Mutating an antibody Fv against a bacterial glutathione S-transferase

The target was a bacterial protein described as a glutathione S-transferase, and the sequence used may represent only one domain.

Target sequence: MAEGLKLADCINETCPWSGEPVSADSLIVYQDNVVGFCNPGCRDKFQKAVQLFDGIASQRPGEAN

Starting Fv, comprising VH and VL: VH: QLQLQESGPGLVKPSETLTLTCTVSGGSISKIFVWWVWIRQPPGKGLEWIGHIFSNVITIYNPSLKSRVTVSVDTSKNQFSLKLNSVAATDTALYYCARSEAVKGTPGFAIWGQGTLVTVSS VL: QSALTQPASVSGSPGQSITISCTGTSSDLGKSRYVSWYQQHPGKAPELMIYKNSERPSGVSDRFSGSKSGNTASLTISGLQAEDEADYYCSSIDKGGNWVFGGGTKLTVL

The predicted pose of the binder on its target:
Amino acid sequence: MAEGLKLADCINETCPWSGEPVSADSLIVYQDNVVGFCNPGCRDKFQKAVQLFDGIASQRPGEAN
Amino acid sequence: QLQLQESGPGLVKPSETLTLTCTVSGGSISKIFVWWVWIRQPPGKGLEWIGHIFSNVITIYNPSLKSRVTVSVDTSKNQFSLKLNSVAATDTALYYCARSEAVKGTPGFAIWGQGTLVTVSS
Amino acid sequence: QSALTQPASVSGSPGQSITISCTGTSSDLGKSRYVSWYQQHPGKAPELMIYKNSERPSGVSDRFSGSKSGNTASLTISGLQAEDEADYYCSSIDKGGNWVFGGGTKLTVL
Repeated sequence: MAEGLKLADCINETCPWSGEPVSADSLIVYQDNVVGFCNPGCRDKFQKAVQLFDGIASQRPGEAN
Repeated sequence: QLQLQESGPGLVKPSETLTLTCTVSGGSISKIFVWWVWIRQPPGKGLEWIGHIFSNVITIYNPSLKSRVTVSVDTSKNQFSLKLNSVAATDTALYYCARSEAVKGTPGFAIWGQGTLVTVSS
Repeated sequence: QSALTQPASVSGSPGQSITISCTGTSSDLGKSRYVSWYQQHPGKAPELMIYKNSERPSGVSDRFSGSKSGNTASLTISGLQAEDEADYYCSSIDKGGNWVFGGGTKLTVL
């Protein structure tokens, strides 16, 4: 999942969940950018939040249901 | 050049809901890894963080206000909003929207709106 | 108690250097956490003076400097001028992702 991602390519310096420095073991690709978190738990929490948001966003067309 | 402008009522009655909107111009509210933030300042007092939405996905609220606060984004209008339920006199304050980003460069609040005064009074 | 602690007021004469302290817990200011500093003149929005503990935004005078050691951050203003008279706030993100501000320091230039 994070294989091949490098801390030097990470666009953010601090974890948005904890305010602590980004760790190389907690990098992901998000909207064509390498982004990072302070630990794998914070990374996984972000991924889950994105999945829930994308689920809601994909329902918006025609959401006047 | 990115600008923020608060809008909303100046007067709200006790127990009602305060709704404020921050309009973003000169940039996109959908920029990733950005905090869109609400901060208030009671008259003569210090700054208090209310809450934020990060990267249009993650909301976090001040624990003292969490039960009453919602922050949301409307990407089609390039706006984000504050909703504060059940207001009381202690919610009277100057309300600011602000922007910070997690990207290298400027992780502080480099961009602020001019502030809007909200008075809670019967 | 999670608030960042600042002195309520400091004063100095023109040309002096003054330092404003900002003290928190390890969860607020410890280790690698970044502090930012804001100047607020009456009736105006706050203005970012220092970020990442010691960096100045473009346009901010090099008379303003910041540092952090342990759980204490410091803002130093050298060559004090009348227009430096304002309120000053420190800020950080705590371990829960909450933004926190100090109580503010009123700087008076005598």

The modelled site combined a target loop, from about C10 to P21, with strand residues Y30, N33 and V35 and a hydrophobic helix face bearing F46, A49, V50 and F53. Antibody residues are marked VH or VL, and all others belong to the target. Numbering is sequential along each chain, with no antibody scheme applied. All structures and outcomes were computed, not measured. Each step mutated the running best and was compared with it.

Step 1. VH I32L + VH I58P changed two isoleucines, the first lying against I11, Y30 and N33, the second against W17, F46 and A49. The pair was predicted to weaken binding greatly and was dropped. No reliable pose emerged. Proline may have distorted CDR-H2, but its effect could not be separated from that of the leucine.

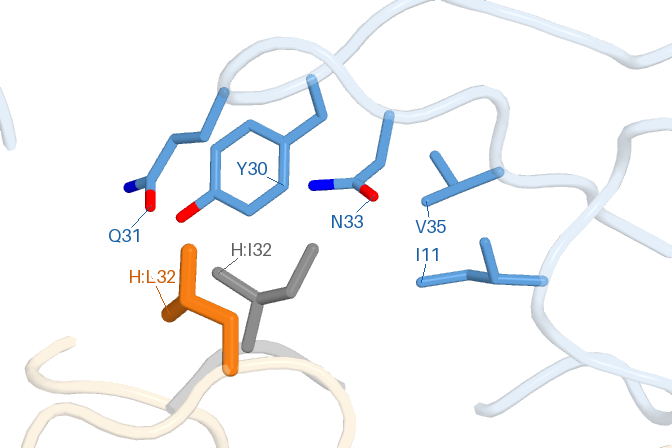
VH I32L laid onto the earlier pose near target I11, Y30 and N33, with the old side chain gray, the new one orange and target residues blue. Throughout, dashed lines are the polar contacts of just the one model drawn; the text follows the consensus of the predictions, so the two can differ.

Step 2. VH I58G + VH V103L removed the side chain touching W17, F46 and A49 and enlarged a CDR-H3 valine resting on I11. This was expected to reduce affinity, so the starting design stayed. The leucine still met I11, but the glycine only grazed W17, and VH A102 lost its backbone hydrogen bond to E13. Lost hydrophobic packing at VH 58 was a plausible cause.

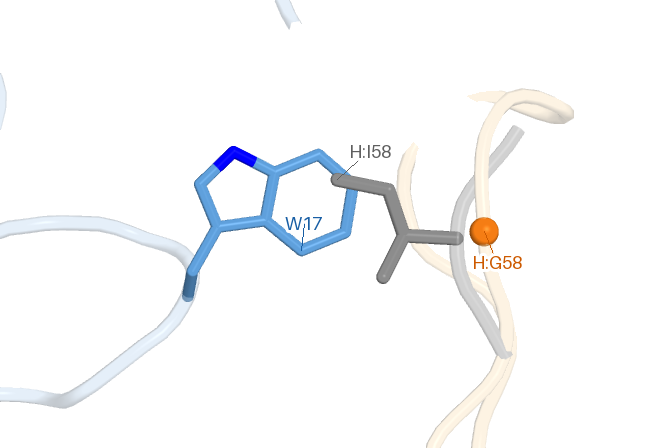
VH I58G beside target W17, with the old binder laid onto the new pose.

Step 3. VH V57F + VL I93L altered a CDR-H2 valine touching V50 and F53 and a CDR-L3 isoleucine touching G19. The combination was predicted to strengthen binding and became the running best. Phenylalanine kept the valine's contacts and added F46 and A49, while leucine added S18, although VH I60 left W17. Fuller coverage of the hydrophobic helix probably helped, but either mutation could have contributed.

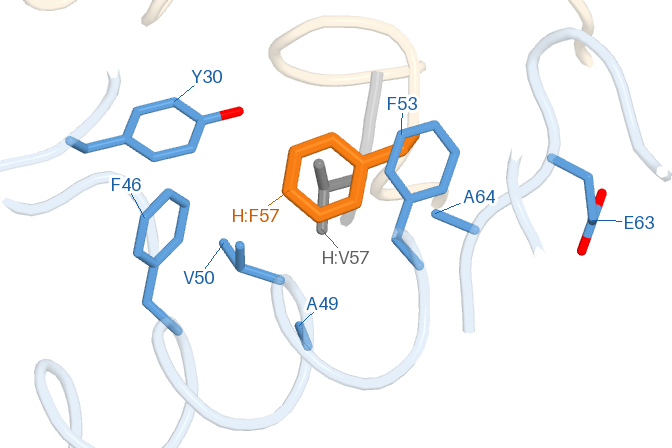
VH V57F with target F46, A49, V50 and F53.

Step 4. VH I32T + VH G105N replaced the isoleucine against I11, Y30 and N33 and a CDR-H3 glycine that skimmed E13. Predicted to be damaging, the pair was discarded. Threonine retained only Y30, and asparagine found no lasting partner. The smaller, more polar threonine seemed to cover this patch less well.

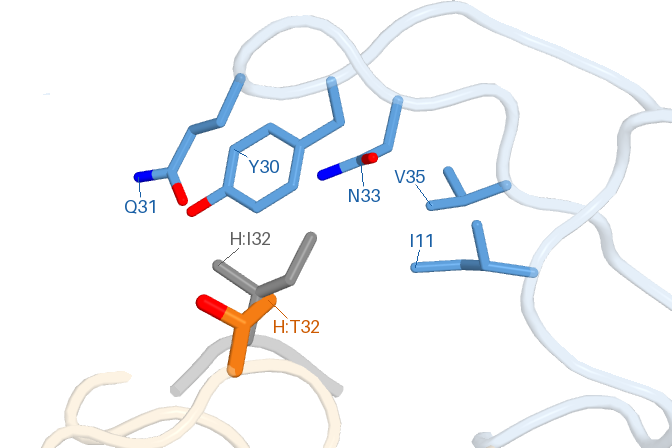
VH I32T near target I11, Y30 and N33.

Step 5. VH F57V + VH A102V reverted the phenylalanine spanning the helix face and enlarged the CDR-H3 alanine whose backbone bonded to E13. Affinity was expected to fall, and neither mutation was kept. VH V57 reached only A49 and V50, while VH V102 exchanged the hydrogen bond for contact with N12. Either loss might account for the result.

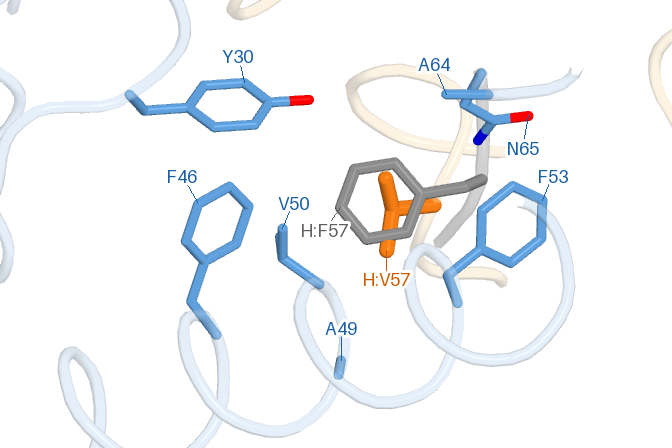
VH F57V facing target F46, A49, V50 and F53.

Step 6. VH T59N changed a CDR-H2 threonine that had no persistent target contact. It was predicted to be tolerated, with no clear gain, and was not adopted. Asparagine did not engage the target either.

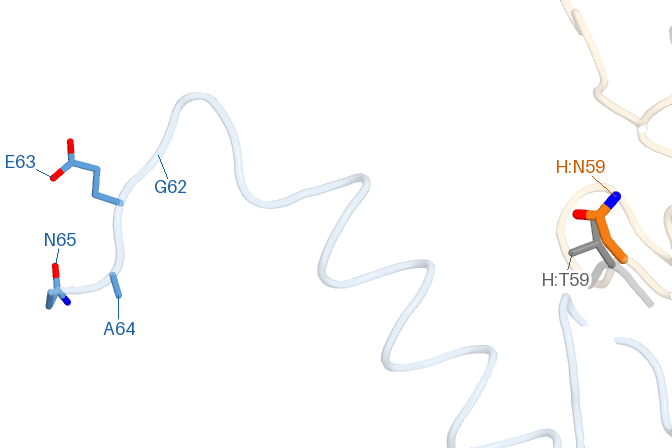
VH T59N with target G62, E63, A64 and N65.

Step 7. VH T59A trimmed the same unengaged threonine. Predicted binding was essentially unchanged, and threonine stayed. Alanine also lacked a stable contact, suggesting that this side chain mattered little. The backbone bond between VH A102 and E13 disappeared too, so it appeared dispensable.

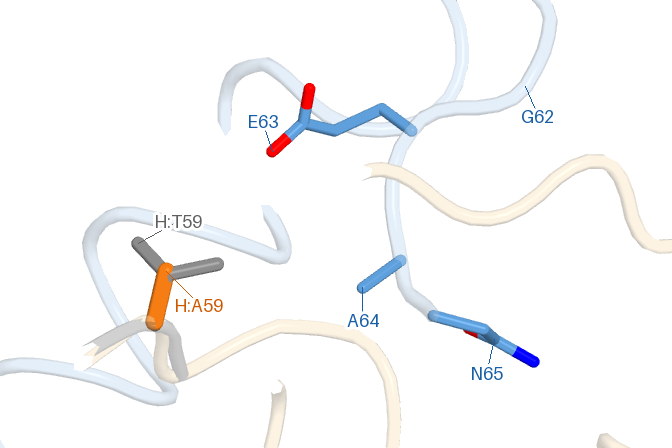
VH T59A with target residues G62 to N65.

Step 8. VH F33I replaced a CDR-H1 ring nestled among N12, P16, Y30, V35, F37 and F46. The mutation was predicted to weaken binding and was rejected. Isoleucine touched only I11 and V35, and the pose shifted, rearranging hydrogen bonds to the target loop. The broad ring apparently bridged loop, strand and helix in a way that a smaller, branched side chain could not.

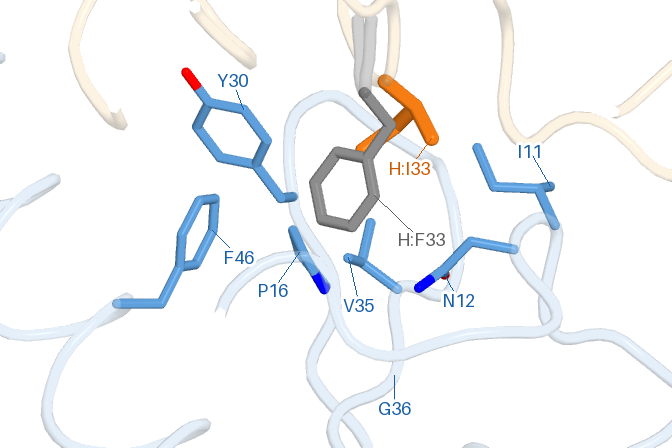
VH F33I among target I11, N12, P16, Y30, V35 and F46.

Step 9. VH A102F + VL D94N changed the alanine bonded to the E13 backbone and a CDR-L3 aspartate at the fringe of W17 and S18. The pair was expected to reduce affinity sharply and was set aside. The complex could not be modelled with confidence. Crowding by phenylalanine and loss of the aspartate's charge were both possible causes.

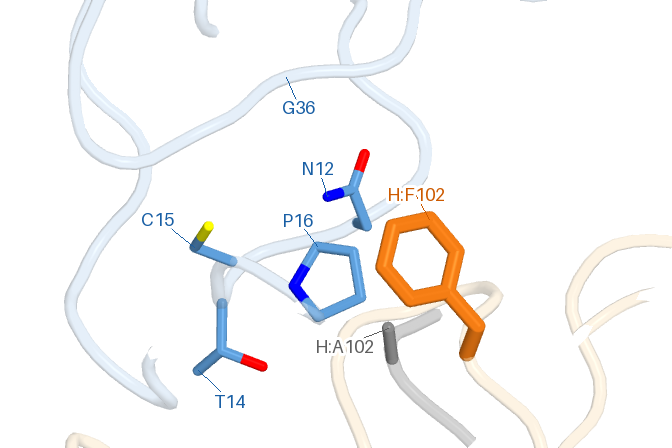
VH A102F near target N12, T14 and P16.

Step 10. VH W35N + VL R33Q replaced a CDR-H1 tryptophan against P16 and a CDR-L1 arginine that formed a salt bridge with E20 and a hydrogen bond to the S18 backbone. This was predicted to be severely damaging, leaving the running best unchanged. The pose was too uncertain to assign contacts. Losing the large tryptophan may have undermined packing around P16, though neither mutation was tested alone.

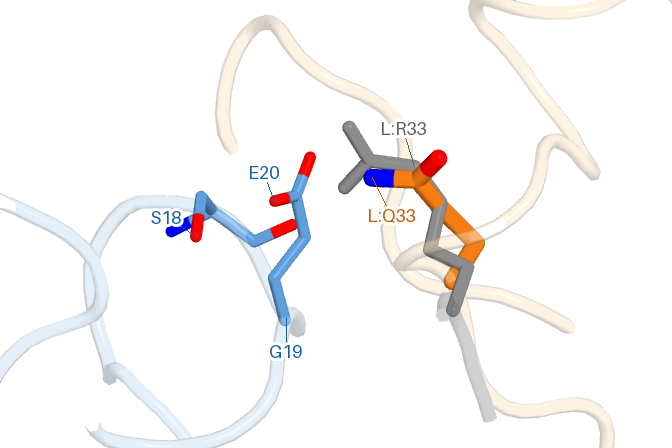
VL R33Q laid onto the earlier pose beside target S18, G19 and E20.

Step 11. VH F57Y added a hydroxyl to the ring covering F46, A49, V50 and F53. It was predicted to weaken binding, so phenylalanine remained. Tyrosine touched Y30 and F53 but gave up the rest of the helix face. Burying a hydroxyl on a nonpolar surface is costly, which may have displaced the ring.

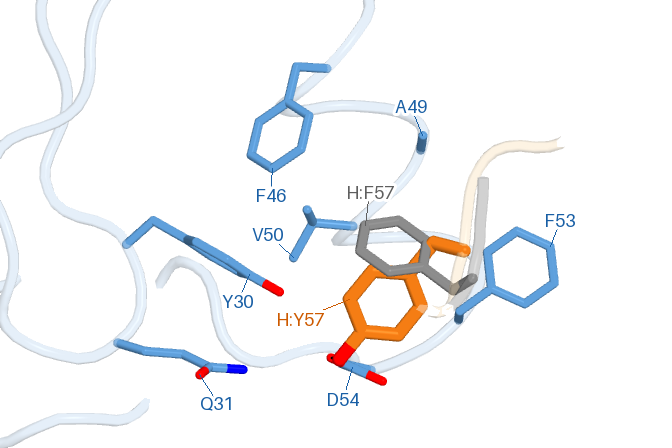
VH F57Y with target Y30, F46, A49, V50 and F53.

Step 12. VL R33L + VL G97S changed the arginine engaging S18 and E20 and a CDR-L3 glycine whose backbone bonded to that of W17. The pair was expected to enhance affinity and was carried forward. Leucine lay against G19 and E20, and VL K95 also came into contact with E20. Serine preserved the backbone bond while adding packing and further hydrogen bonding to W17. The closer fit around W17 may have helped, and the arginine's salt bridge was evidently not essential.

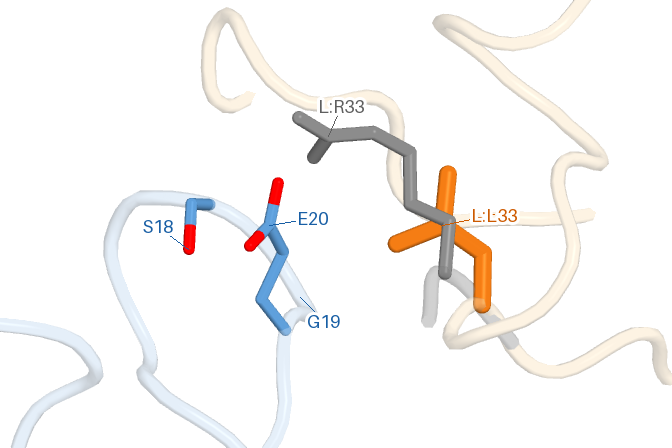
VL R33L beside target S18, G19 and E20.

Step 13. VL S97H replaced the serine that now held W17. It was predicted to be damaging, and serine was retained. Histidine still touched W17 and formed a hydrogen bond to K45, but the bonds to the W17 backbone were gone. A small residue probably let the two backbones approach more closely.

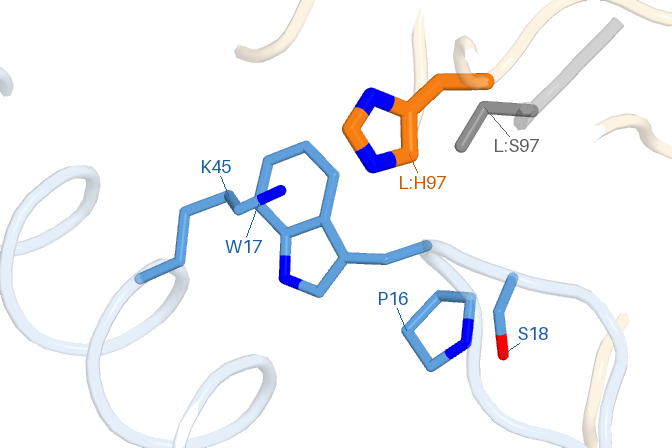
VL S97H near target W17 and K45.

Step 14. VH F54V shrank a CDR-H2 phenylalanine resting on P16. The mutation was expected to reduce affinity greatly and was not kept. Valine scarcely reached P16, and neighbouring contacts changed, with VH I58 leaving A49 and meeting P16. Aromatic rings pack well against proline, and valine apparently could not replace that interaction.

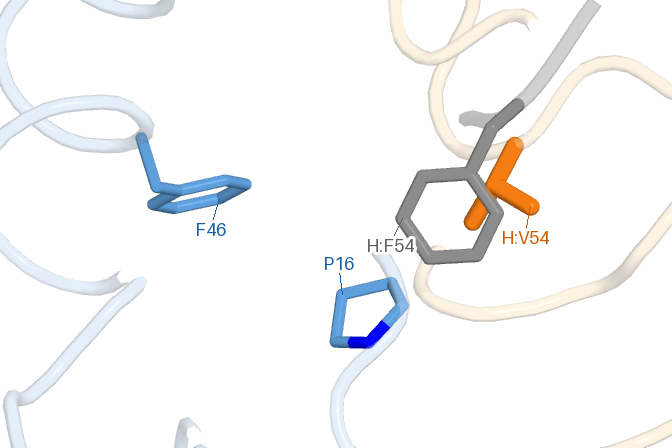
VH F54V with target P16 and F46.

Step 15. VH I58K + VH V103W changed the isoleucine against W17, F46 and A49 and the valine against I11. Binding was predicted to be much weaker, and the pair was dropped. No dependable pose was obtained. A charge in a hydrophobic patch, excess bulk beside I11, or both could have been responsible.

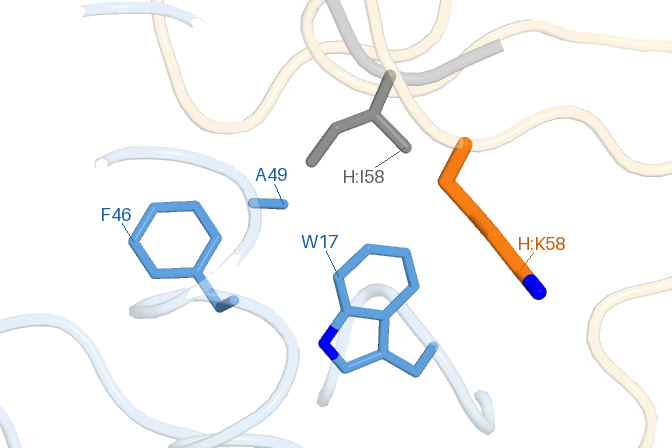
VH I58K near target W17, F46 and A49.

Step 16. VH S55N lengthened a CDR-H2 serine that made no consistent contact. It was predicted to be advantageous and joined the running best. Asparagine formed a hydrogen bond to Y30, presumably thanks to its longer reach. This seemed to outweigh packing lost elsewhere, including that of VH F33 with Y30 and VH F57 with F46.

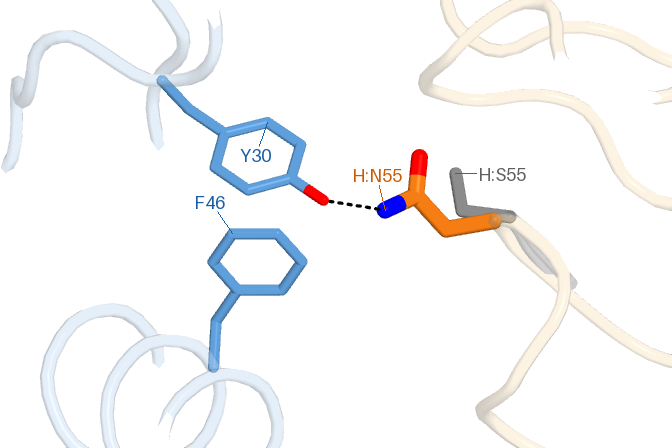
VH S55N with target Y30 and F46.

Step 17. VH A102V + VL L33P altered an alanine that by now only brushed I11, N12 and E13, and the leucine against G19 and E20. The pair was expected to reduce affinity and was discarded. Valine met N12, as in step 5, while proline kept only E20. Proline may have constrained CDR-L1, or valine may have fitted poorly.

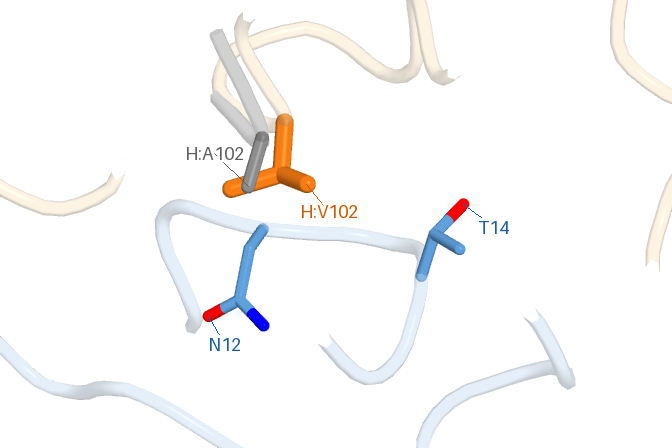
VH A102V beside target N12 and T14.

Step 18. VH I32W enlarged the isoleucine, which at this stage touched Y30 and N33. It was predicted to weaken binding substantially and was rejected. Tryptophan kept both contacts and added I11, while neighbouring VH F33 lost F37. The bulky ring may have disturbed that neighbour, but the contacts did not explain so large an effect.

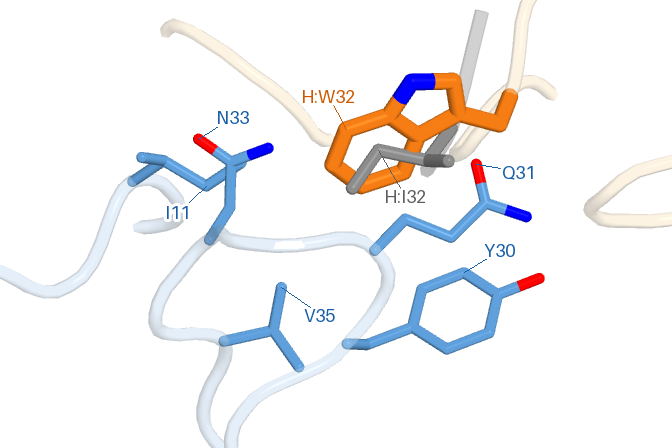
VH I32W among target I11, Y30 and N33.

The best design overall came from step 16 and carried VH S55N + VH V57F + VL R33L + VL I93L + VL G97S. Its interface was modelled with confidence, and it was predicted to bind far more strongly than the starting Fv.

Final Fv: VH: QLQLQESGPGLVKPSETLTLTCTVSGGSISKIFVWWVWIRQPPGKGLEWIGHIFNNFITIYNPSLKSRVTVSVDTSKNQFSLKLNSVAATDTALYYCARSEAVKGTPGFAIWGQGTLVTVSS VL: QSALTQPASVSGSPGQSITISCTGTSSDLGKSLYVSWYQQHPGKAPELMIYKNSERPSGVSDRFSGSKSGNTASLTISGLQAEDEADYYCSSLDKGSNWVFGGGTKLTVL

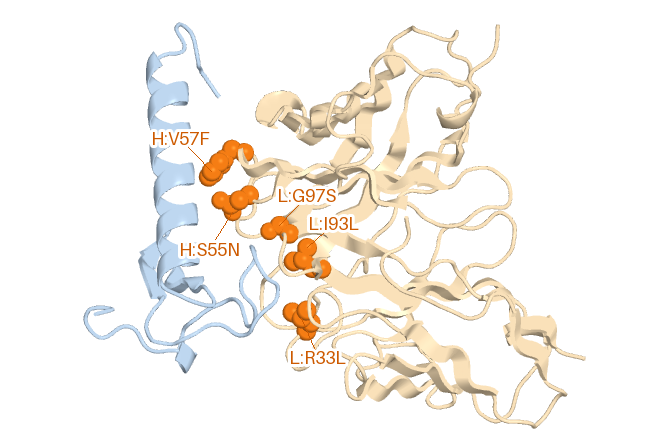
The final complex, with the target pale blue, the binder pale orange and side chains that differ from the start shown as orange spheres.

For this target, the predictions favored a hydrophobic core built from CDR-H1 and CDR-H2. Single mutations supported phenylalanine at VH 33 between loop, strand and helix, at VH 54 against P16, and at VH 57 on the helix face. Evidence for retaining VH W35 against P16 and VH I58 against W17 and the helix came only from paired mutations. Isoleucine was preferred at VH 32.

Around that core, the predictions favored asparagine at VH 55 to reach Y30 and a small residue at VL 97 to bond with the W17 backbone, best seen with serine alongside VL L33. In the final model, VH K104 gripped the target backbone, while VL K52 and VL K95 formed salt bridges with E13 and E20, respectively, although none of these lysines was varied. The predictions disfavored shrinking the core aromatics, adding a hydroxyl at VH 57 and placing bulky rings at VH 32 or VL 97. Less certainly, they also argued against glycine, proline or lysine at VH 58 and larger side chains at VH 102 and VH 103.